# A nanobody against Immunity protein 70

Target, Immunity protein 70 from Microbacteriaceae (possibly one domain): MPSFRVGPISYTVGRADFLGSFFDTITVRLEDGSRGSRYPILASFYTAGELSSATAAIARDELRDVVDALSAFLPTDVVWDADDSTRRPPWGDEIAPSILTLADYHVTADGRRLHEVLDTALDASVRVQRPLRIA

Starting nanobody: QVQLVESGGGSVQAGGSLRLSCAASGYFDSIKVLAWFRQAPGKGDERVAVINMSRGLTNYADSVKGRFTISQDNAKNTVYLQMNSLKPEDTALYYCASRLKSATYVDDVNWGQGTQVTVSS

Folding the sequences together gives this model.
């Protein structure tokens, strides 16, 4: 079960395919299928599993733009597999009314929006000058 | 918390127009996104339109695209839904929902009570 980690601090994420869906949605909806073409620091974080504290502030700027851009899509535009647009989420197709836009679709196990958890982890990486890892 | 009050519902013949209002109490500048939903008899909730308040970006369900327009009037702390070319299928309780810029949890959503729209053939 992946988490975001900054030193001793751990932030709950969820399943690996859930985390993968967030980044696949960015690639398909915002990058025309070319991962990292618009958001290279976030793409590198996901593919390498790590981001230095020196680049975490840049990642926060990319994430802010991602959130604003995804808010222009309905949550039904979520992507579960960038290579198979027919792939369905493991928990079914129903989307709770509280999920107002695609930016809100990915909810962590403890009920927080994934992008808020990631922003919090990135902020912590900057503040304590330690790398952010996917563990 | 933001209180949301809808108005402008009523009865109209097919082909007609209505403008719904979603008026927000004193925290309007703190709203990140606002959405209009509708619930038709015997159906679940449908997301009709959404606006990102800071960027002015909008999106619509396919069922209303080209007929409905969501907009904001910051001076009046109000978000509108202009509904043109109304069809009997648009008959529903229409309600708005908003999320503040500070919200972390998915359930941190403010709901209005709704306004009824009835479109007769």

The target site includes an acidic helix bearing Asp65, Asp68, Ser71 and Ala72, the adjoining Phe73 and Leu74, a loop from Ile95 to Thr101, and a patch around Asp104 and Arg113. Numbering is sequential along each chain, with no antibody scheme. All structures and binding changes here are computed, not measured.

Substitutions are always in the nanobody. Each mutant is made from, and compared with, the working design, meaning the best so far.

## The helix and the CDR loops

Problem: What happens when Arg55 goes to Lys and Asp107 to Gly?

Solution: The result is a predicted loss. In CDR2, Lys55 keeps the salt bridge to target Asp68 but lacks arginine's packing against it. In CDR3, Gly107 gives up a faint contact with target Ser98, while binder Arg99 and Val109 also lose packing. Either substitution could be responsible.

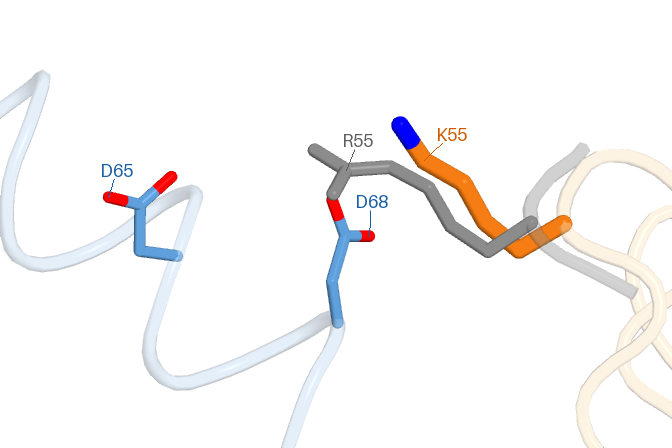
Arg55 to Lys near target Asp65 and Asp68, with the old side chain gray, the new one orange and target residues blue. Here and below, any dashes link polar atoms that lie close in one sampled model; the discussion ignores those that don't recur across predictions.

Problem: How does Leu57 to Ile with Thr58 to Asp fare?

Solution: Predicted binding is essentially unchanged, so the working design stays. Both CDR2 positions behave as before: Ile57 rests against target Ala72, and Asp58 only grazes it.

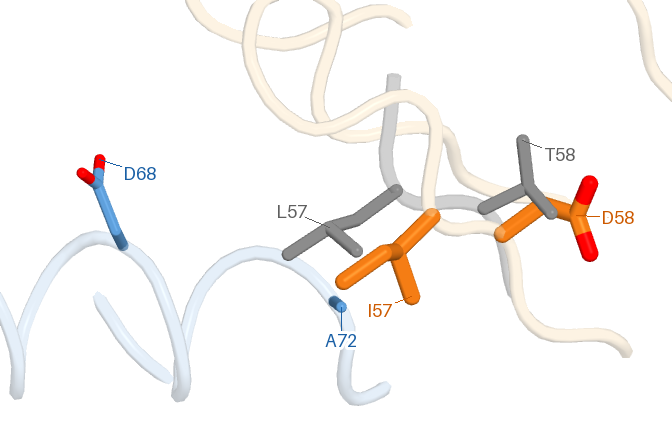
Leu57 to Ile and Thr58 to Asp, with target Asp68 and Ala72.

Problem: What follows from Lys32 to Tyr and Tyr105 to Ser?

Solution: A predicted gain makes this the working design. In CDR1, Lys32's salt bridge to target Asp68 gives way to Tyr32's hydrogen bonds with Asp68 and Ser71, plus packing on Ser71. In CDR3, Ser105 loses tyrosine's packing on target Gly111 and Arg112, and two nearby backbone hydrogen bonds disappear. Tyr32, combining a ring with a polar tip, plausibly outweighs those costs, though it is not tested alone.

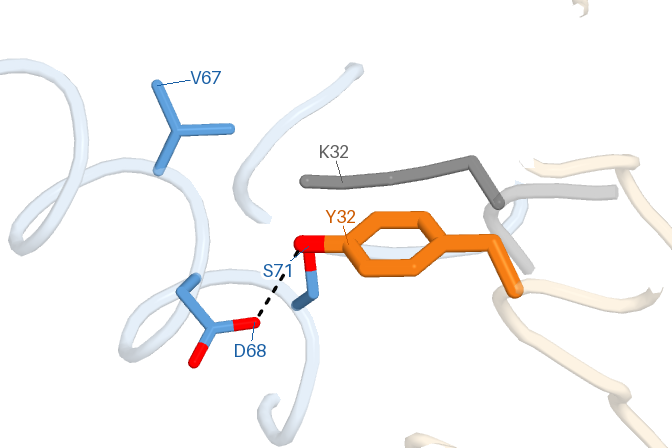
Lys32 to Tyr beside target Val67, Asp68 and Ser71.

## CDR3, the target loop and the charged patch

Problem: What comes of Asp107 to Gly with Val109 to Ala?

Solution: This mutant shows a predicted loss. Position 107 skims target Ser98 either way. Val109 lies against both target Ser98 and Leu100, whereas alanine reaches only Leu100. The smaller side chain may cover the loop less well, even though binder Trp111 picks up Leu100.

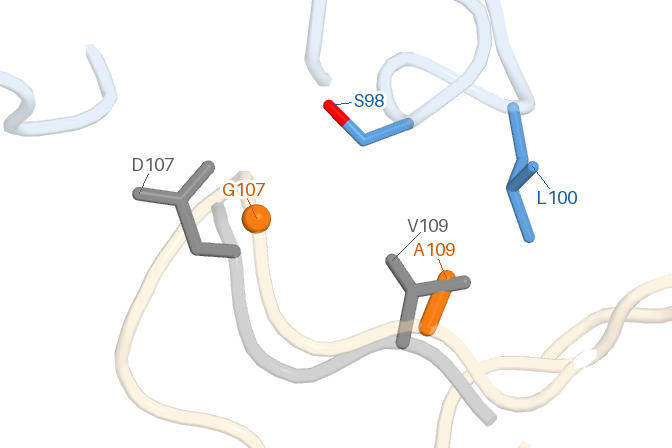
Val109 to Ala and Asp107 to Gly, with target Ser98 and Leu100.

Problem: How do Val50 to Ile and Arg99 to Asp affect binding?

Solution: The predicted loss is large. Ile50 in CDR2 keeps valine's packing on target Phe73 and Leu74 and adds Ala72. Arg99 forms a salt bridge with target Asp104 and a hydrogen bond to the target Ser98 backbone, despite lying near positive Arg113. Asp99 pairs with Arg113 instead, loses the hydrogen bond and puts negative charge beside Asp104. That reversal is the likelier cause.

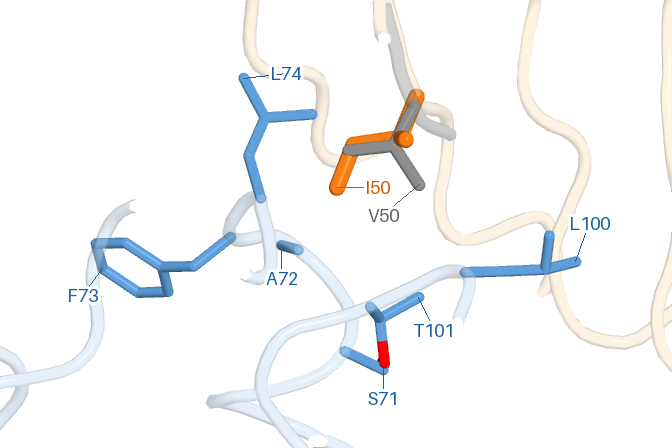
Val50 to Ile among target Ala72, Phe73, Leu74 and Thr101.

Problem: What is the effect of Tyr32 to Lys and Arg99 to Lys?

Solution: Together they give a predicted loss. Lys32 merely brushes target Ser71, without tyrosine's hydrogen bonds. Lys99 keeps the bridge to target Asp104 but not the bond to the Ser98 backbone, suggesting that charge alone may not replace arginine's several hydrogen-bond donors. Binder Arg55 also loses a bridge to target Asp65.

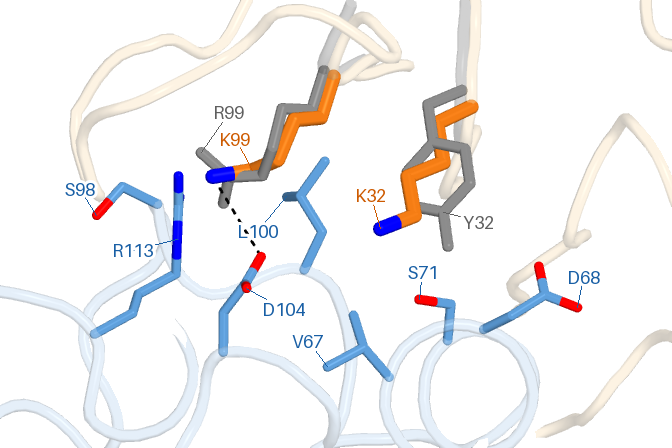
Arg99 to Lys and Tyr32 to Lys, with target Asp68, Ser71, Ser98, Asp104 and Arg113.

## The end of the helix

Problem: Where do Asn59 to Arg and Ser98 to Phe lead?

Solution: They lead to a predicted loss. Asn59 in CDR2 hydrogen-bonds to the backbone of target Ala72. Arginine trades this for packing on Phe73 and Leu74 and a salt bridge to Asp77, but approaches the target's positive Arg29. Binder Phe98 in CDR3, like serine, hardly meets target Leu100. The missing backbone bond may matter more than the new contacts.

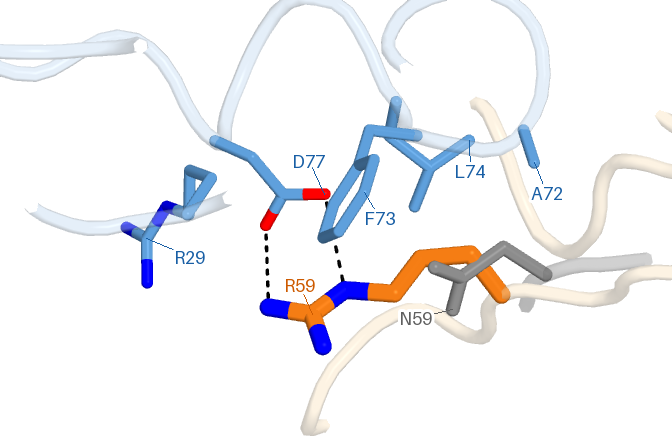
Asn59 to Arg near target Arg29, Ala72, Phe73, Leu74 and Asp77.

Problem: What if Tyr32 and Asn59 both go to Val?

Solution: Again the model predicts a loss. Val32 has no lasting target contact, and binder Arg55 loses its bridge to target Asp65. Val59 nestles against target Ala72, Phe73 and Leu74, but its hydrocarbon side chain cannot hydrogen-bond. Packing apparently fails to replace the polar contacts.

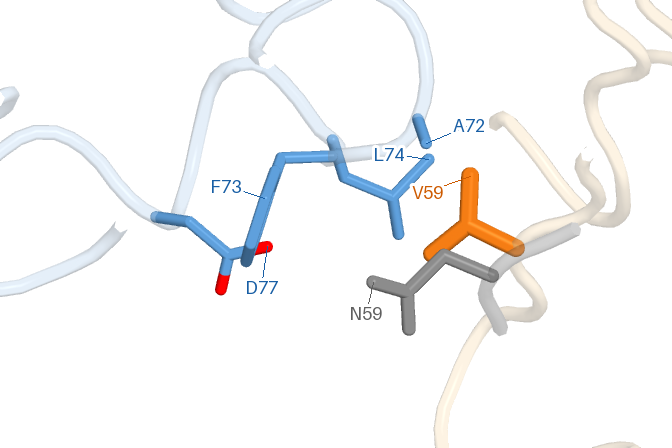
Asn59 to Val beside target Ala72, Phe73 and Leu74.

Problem: How does Arg55 to Asn with Asn59 to Ile compare?

Solution: A large predicted loss follows, and the model cannot place the nanobody reliably, so the new contacts are unknown. The substitutions remove the charge that pairs with target Asp65 and Asp68 and the amide that bonds to Ala72. Losing both may leave CDR2 poorly anchored.

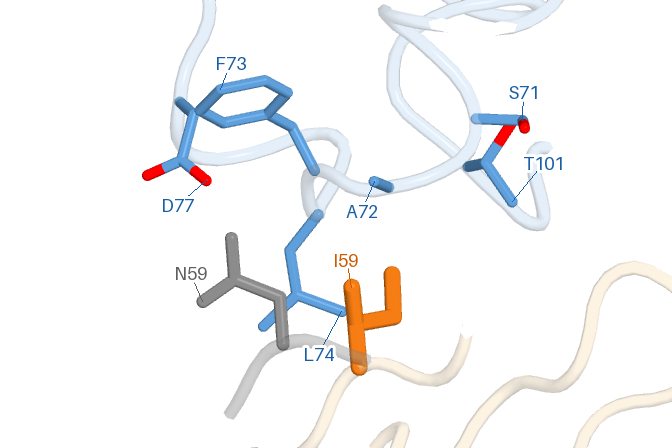
Asn59 to Ile, with target Ala72, Phe73 and Leu74.

## Between the helix and the loop

Problem: What do Tyr32 to Trp and Val109 to Tyr do?

Solution: The outcome is a predicted loss. Trp32 spreads across target Val67, Ser71, Thr101, Ala103 and Asp104 but lacks tyrosine's hydrogen bonds. Tyr109 keeps target Ser98 and exchanges Leu100 for Pro97. Binder Arg55 loses its Asp65 bridge, and Arg99 its bond to the target backbone. Broader packing does not seem to compensate.

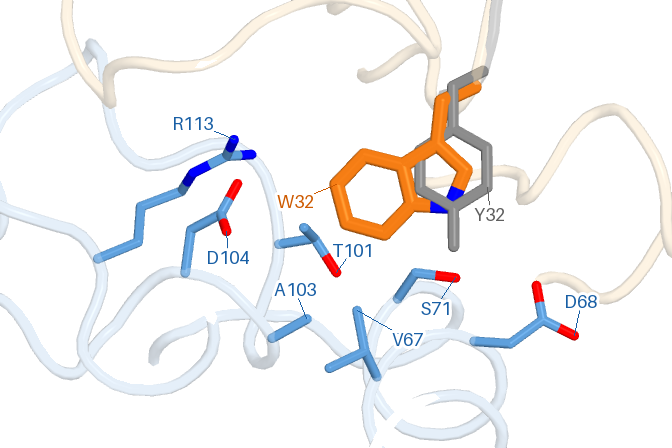
Tyr32 to Trp among target Val67, Ser71, Thr101, Ala103 and Asp104.

Problem: What results from Tyr32 to Asp and Arg99 to Ser?

Solution: Here too there is a predicted loss. Asp32 makes no stable contact, perhaps because it is short and shares the charge of target Asp68. Ser99 only grazes target Leu100, forfeiting the Asp104 bridge and the Ser98 backbone bond. New hydrogen bonds elsewhere apparently fall short.

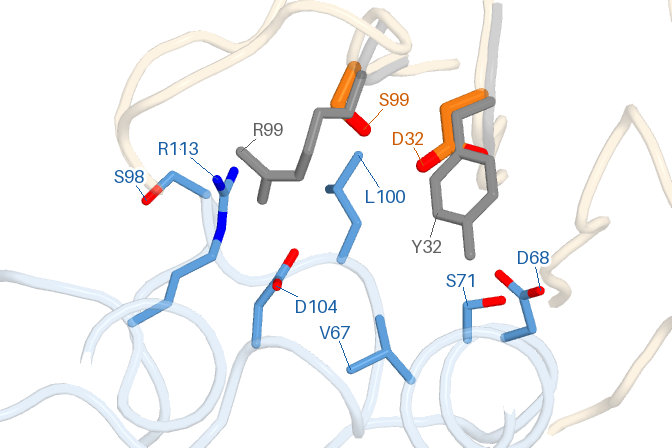
Arg99 to Ser and Tyr32 to Asp, with target Asp68, Ser98, Leu100 and Asp104.

## CDR1 and CDR2 along the helix

Problem: How does Arg55 to Lys fare alongside Thr58 to Ser?

Solution: The pair brings a predicted gain and is carried forward. Lys55 lies against target Asp68 without arginine's two salt bridges, and Ser58, like threonine, skims Ala72. Binder Arg99 gains packing on target Leu100, while Leu57 loses it on Ala72. These contacts do not explain the gain. Lys55 also appears in an earlier predicted loss, so context seems to matter.

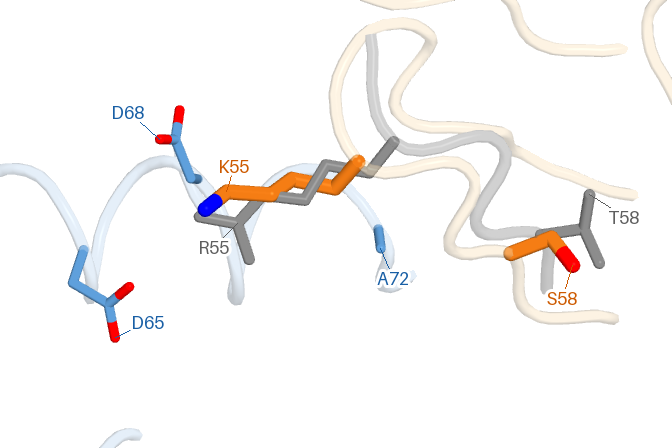
Arg55 to Lys and Thr58 to Ser, with target Asp65, Asp68 and Ala72.

Problem: What about Val33 to Gln with Ser98 to Leu?

Solution: A loss is predicted. Gln33 in CDR1 keeps valine's packing on target Ser71 and Thr101 and adds a hydrogen bond to Thr101. Binder Leu98 remains marginal to target Leu100. Binder Asn59 and Arg99 lose packing on target Phe73 and Leu100 respectively, so the larger side chains may disturb the fit nearby.

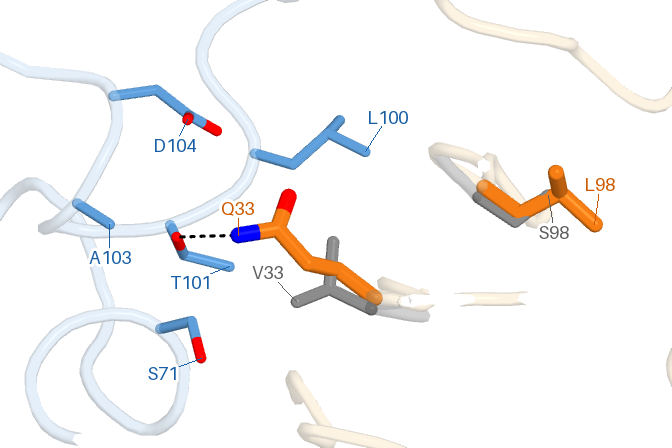
Val33 to Gln and Ser98 to Leu, with target Ser71, Leu100 and Thr101.

Problem: What changes with Asn52 to Gly and Leu57 to Phe?

Solution: This is a predicted gain, and the mutant becomes the working design. Gly52 in CDR2 gives up asparagine's bond to the target Asp68 backbone and its packing on Ala72. Phe57, like leucine here, scarcely reaches Ala72. Binder Tyr32, however, switches its hydrogen bonding from target Asp68 and Ser71 to Asp104, and adds packing on Val67 and Thr101. The benefit may be this indirect reseating, which comes although Arg99 loses its bond to the target backbone.

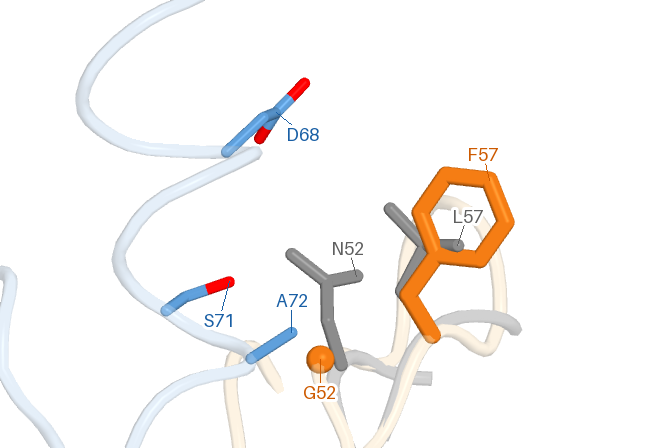
Asn52 to Gly and Leu57 to Phe, with target Asp68, Ser71 and Ala72.

Problem: What happens with Tyr32 to Phe and Asn59 to Val?

Solution: The model returns a large predicted loss. Lacking the hydroxyl, Phe32 cannot bond to target Asp104 and retains only a glancing contact with Ser71. Val59 rests on target Ala72 and Leu74 but loses both hydrogen bonds to Ala72, and binder Arg47 and Val50 shed packing. The hydrogen bonds may hold the surrounding nonpolar surfaces together.

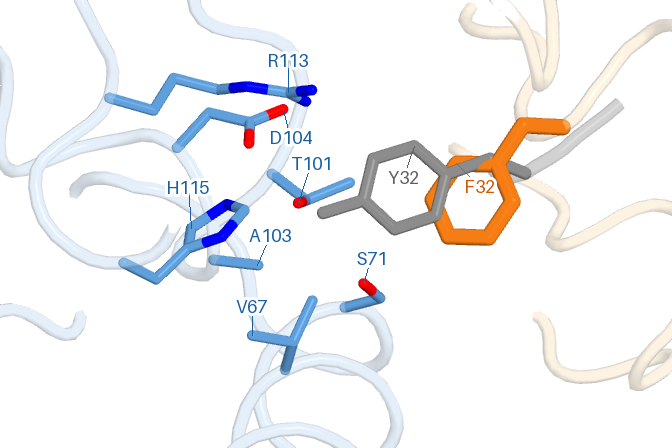
Tyr32 to Phe near target Val67, Ser71, Thr101 and Asp104.

## What the target wants

The best design carries Tyr32, Gly52, Lys55, Phe57, Ser58 and Ser105. It shows a large predicted gain over the start, with a confidently modelled interface.

Final nanobody: QVQLVESGGGSVQAGGSLRLSCAASGYFDSIYVLAWFRQAPGKGDERVAVIGMSKGFSNYADSVKGRFTISQDNAKNTVYLQMNSLKPEDTALYYCASRLKSATSVDDVNWGQGTQVTVSS

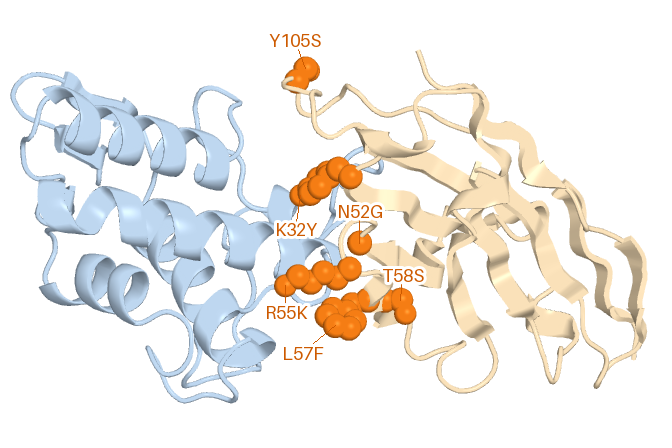
The final complex, with the target pale blue, the binder pale orange and side chains that differ from the start as orange spheres.

Because substitutions come in pairs, each single-position preference is an inference. The predictions favor tyrosine at binder position 32, its ring against target Val67, Ser71 and Thr101 and its hydroxyl bonded to Asp104. They favor Asn59 for the target Ala72 backbone, Arg99 for Asp104, and a positive residue at 55 facing Asp65 and Asp68.

Compact nonpolar valines suit binder positions 33 and 109, against target Leu100, and 50, against Phe73 and Leu74. Framework residues Phe37, Arg47 and Trp111, never varied, also hold the target loop, Arg47 through backbone hydrogen bonds. Gly52 with Phe57 is favored despite little direct contact.

The predictions discourage negative charge at binder positions 32 and 99, bulk at 98, and above all trading the hydrogen bonds of Tyr32 and Asn59 for packing alone.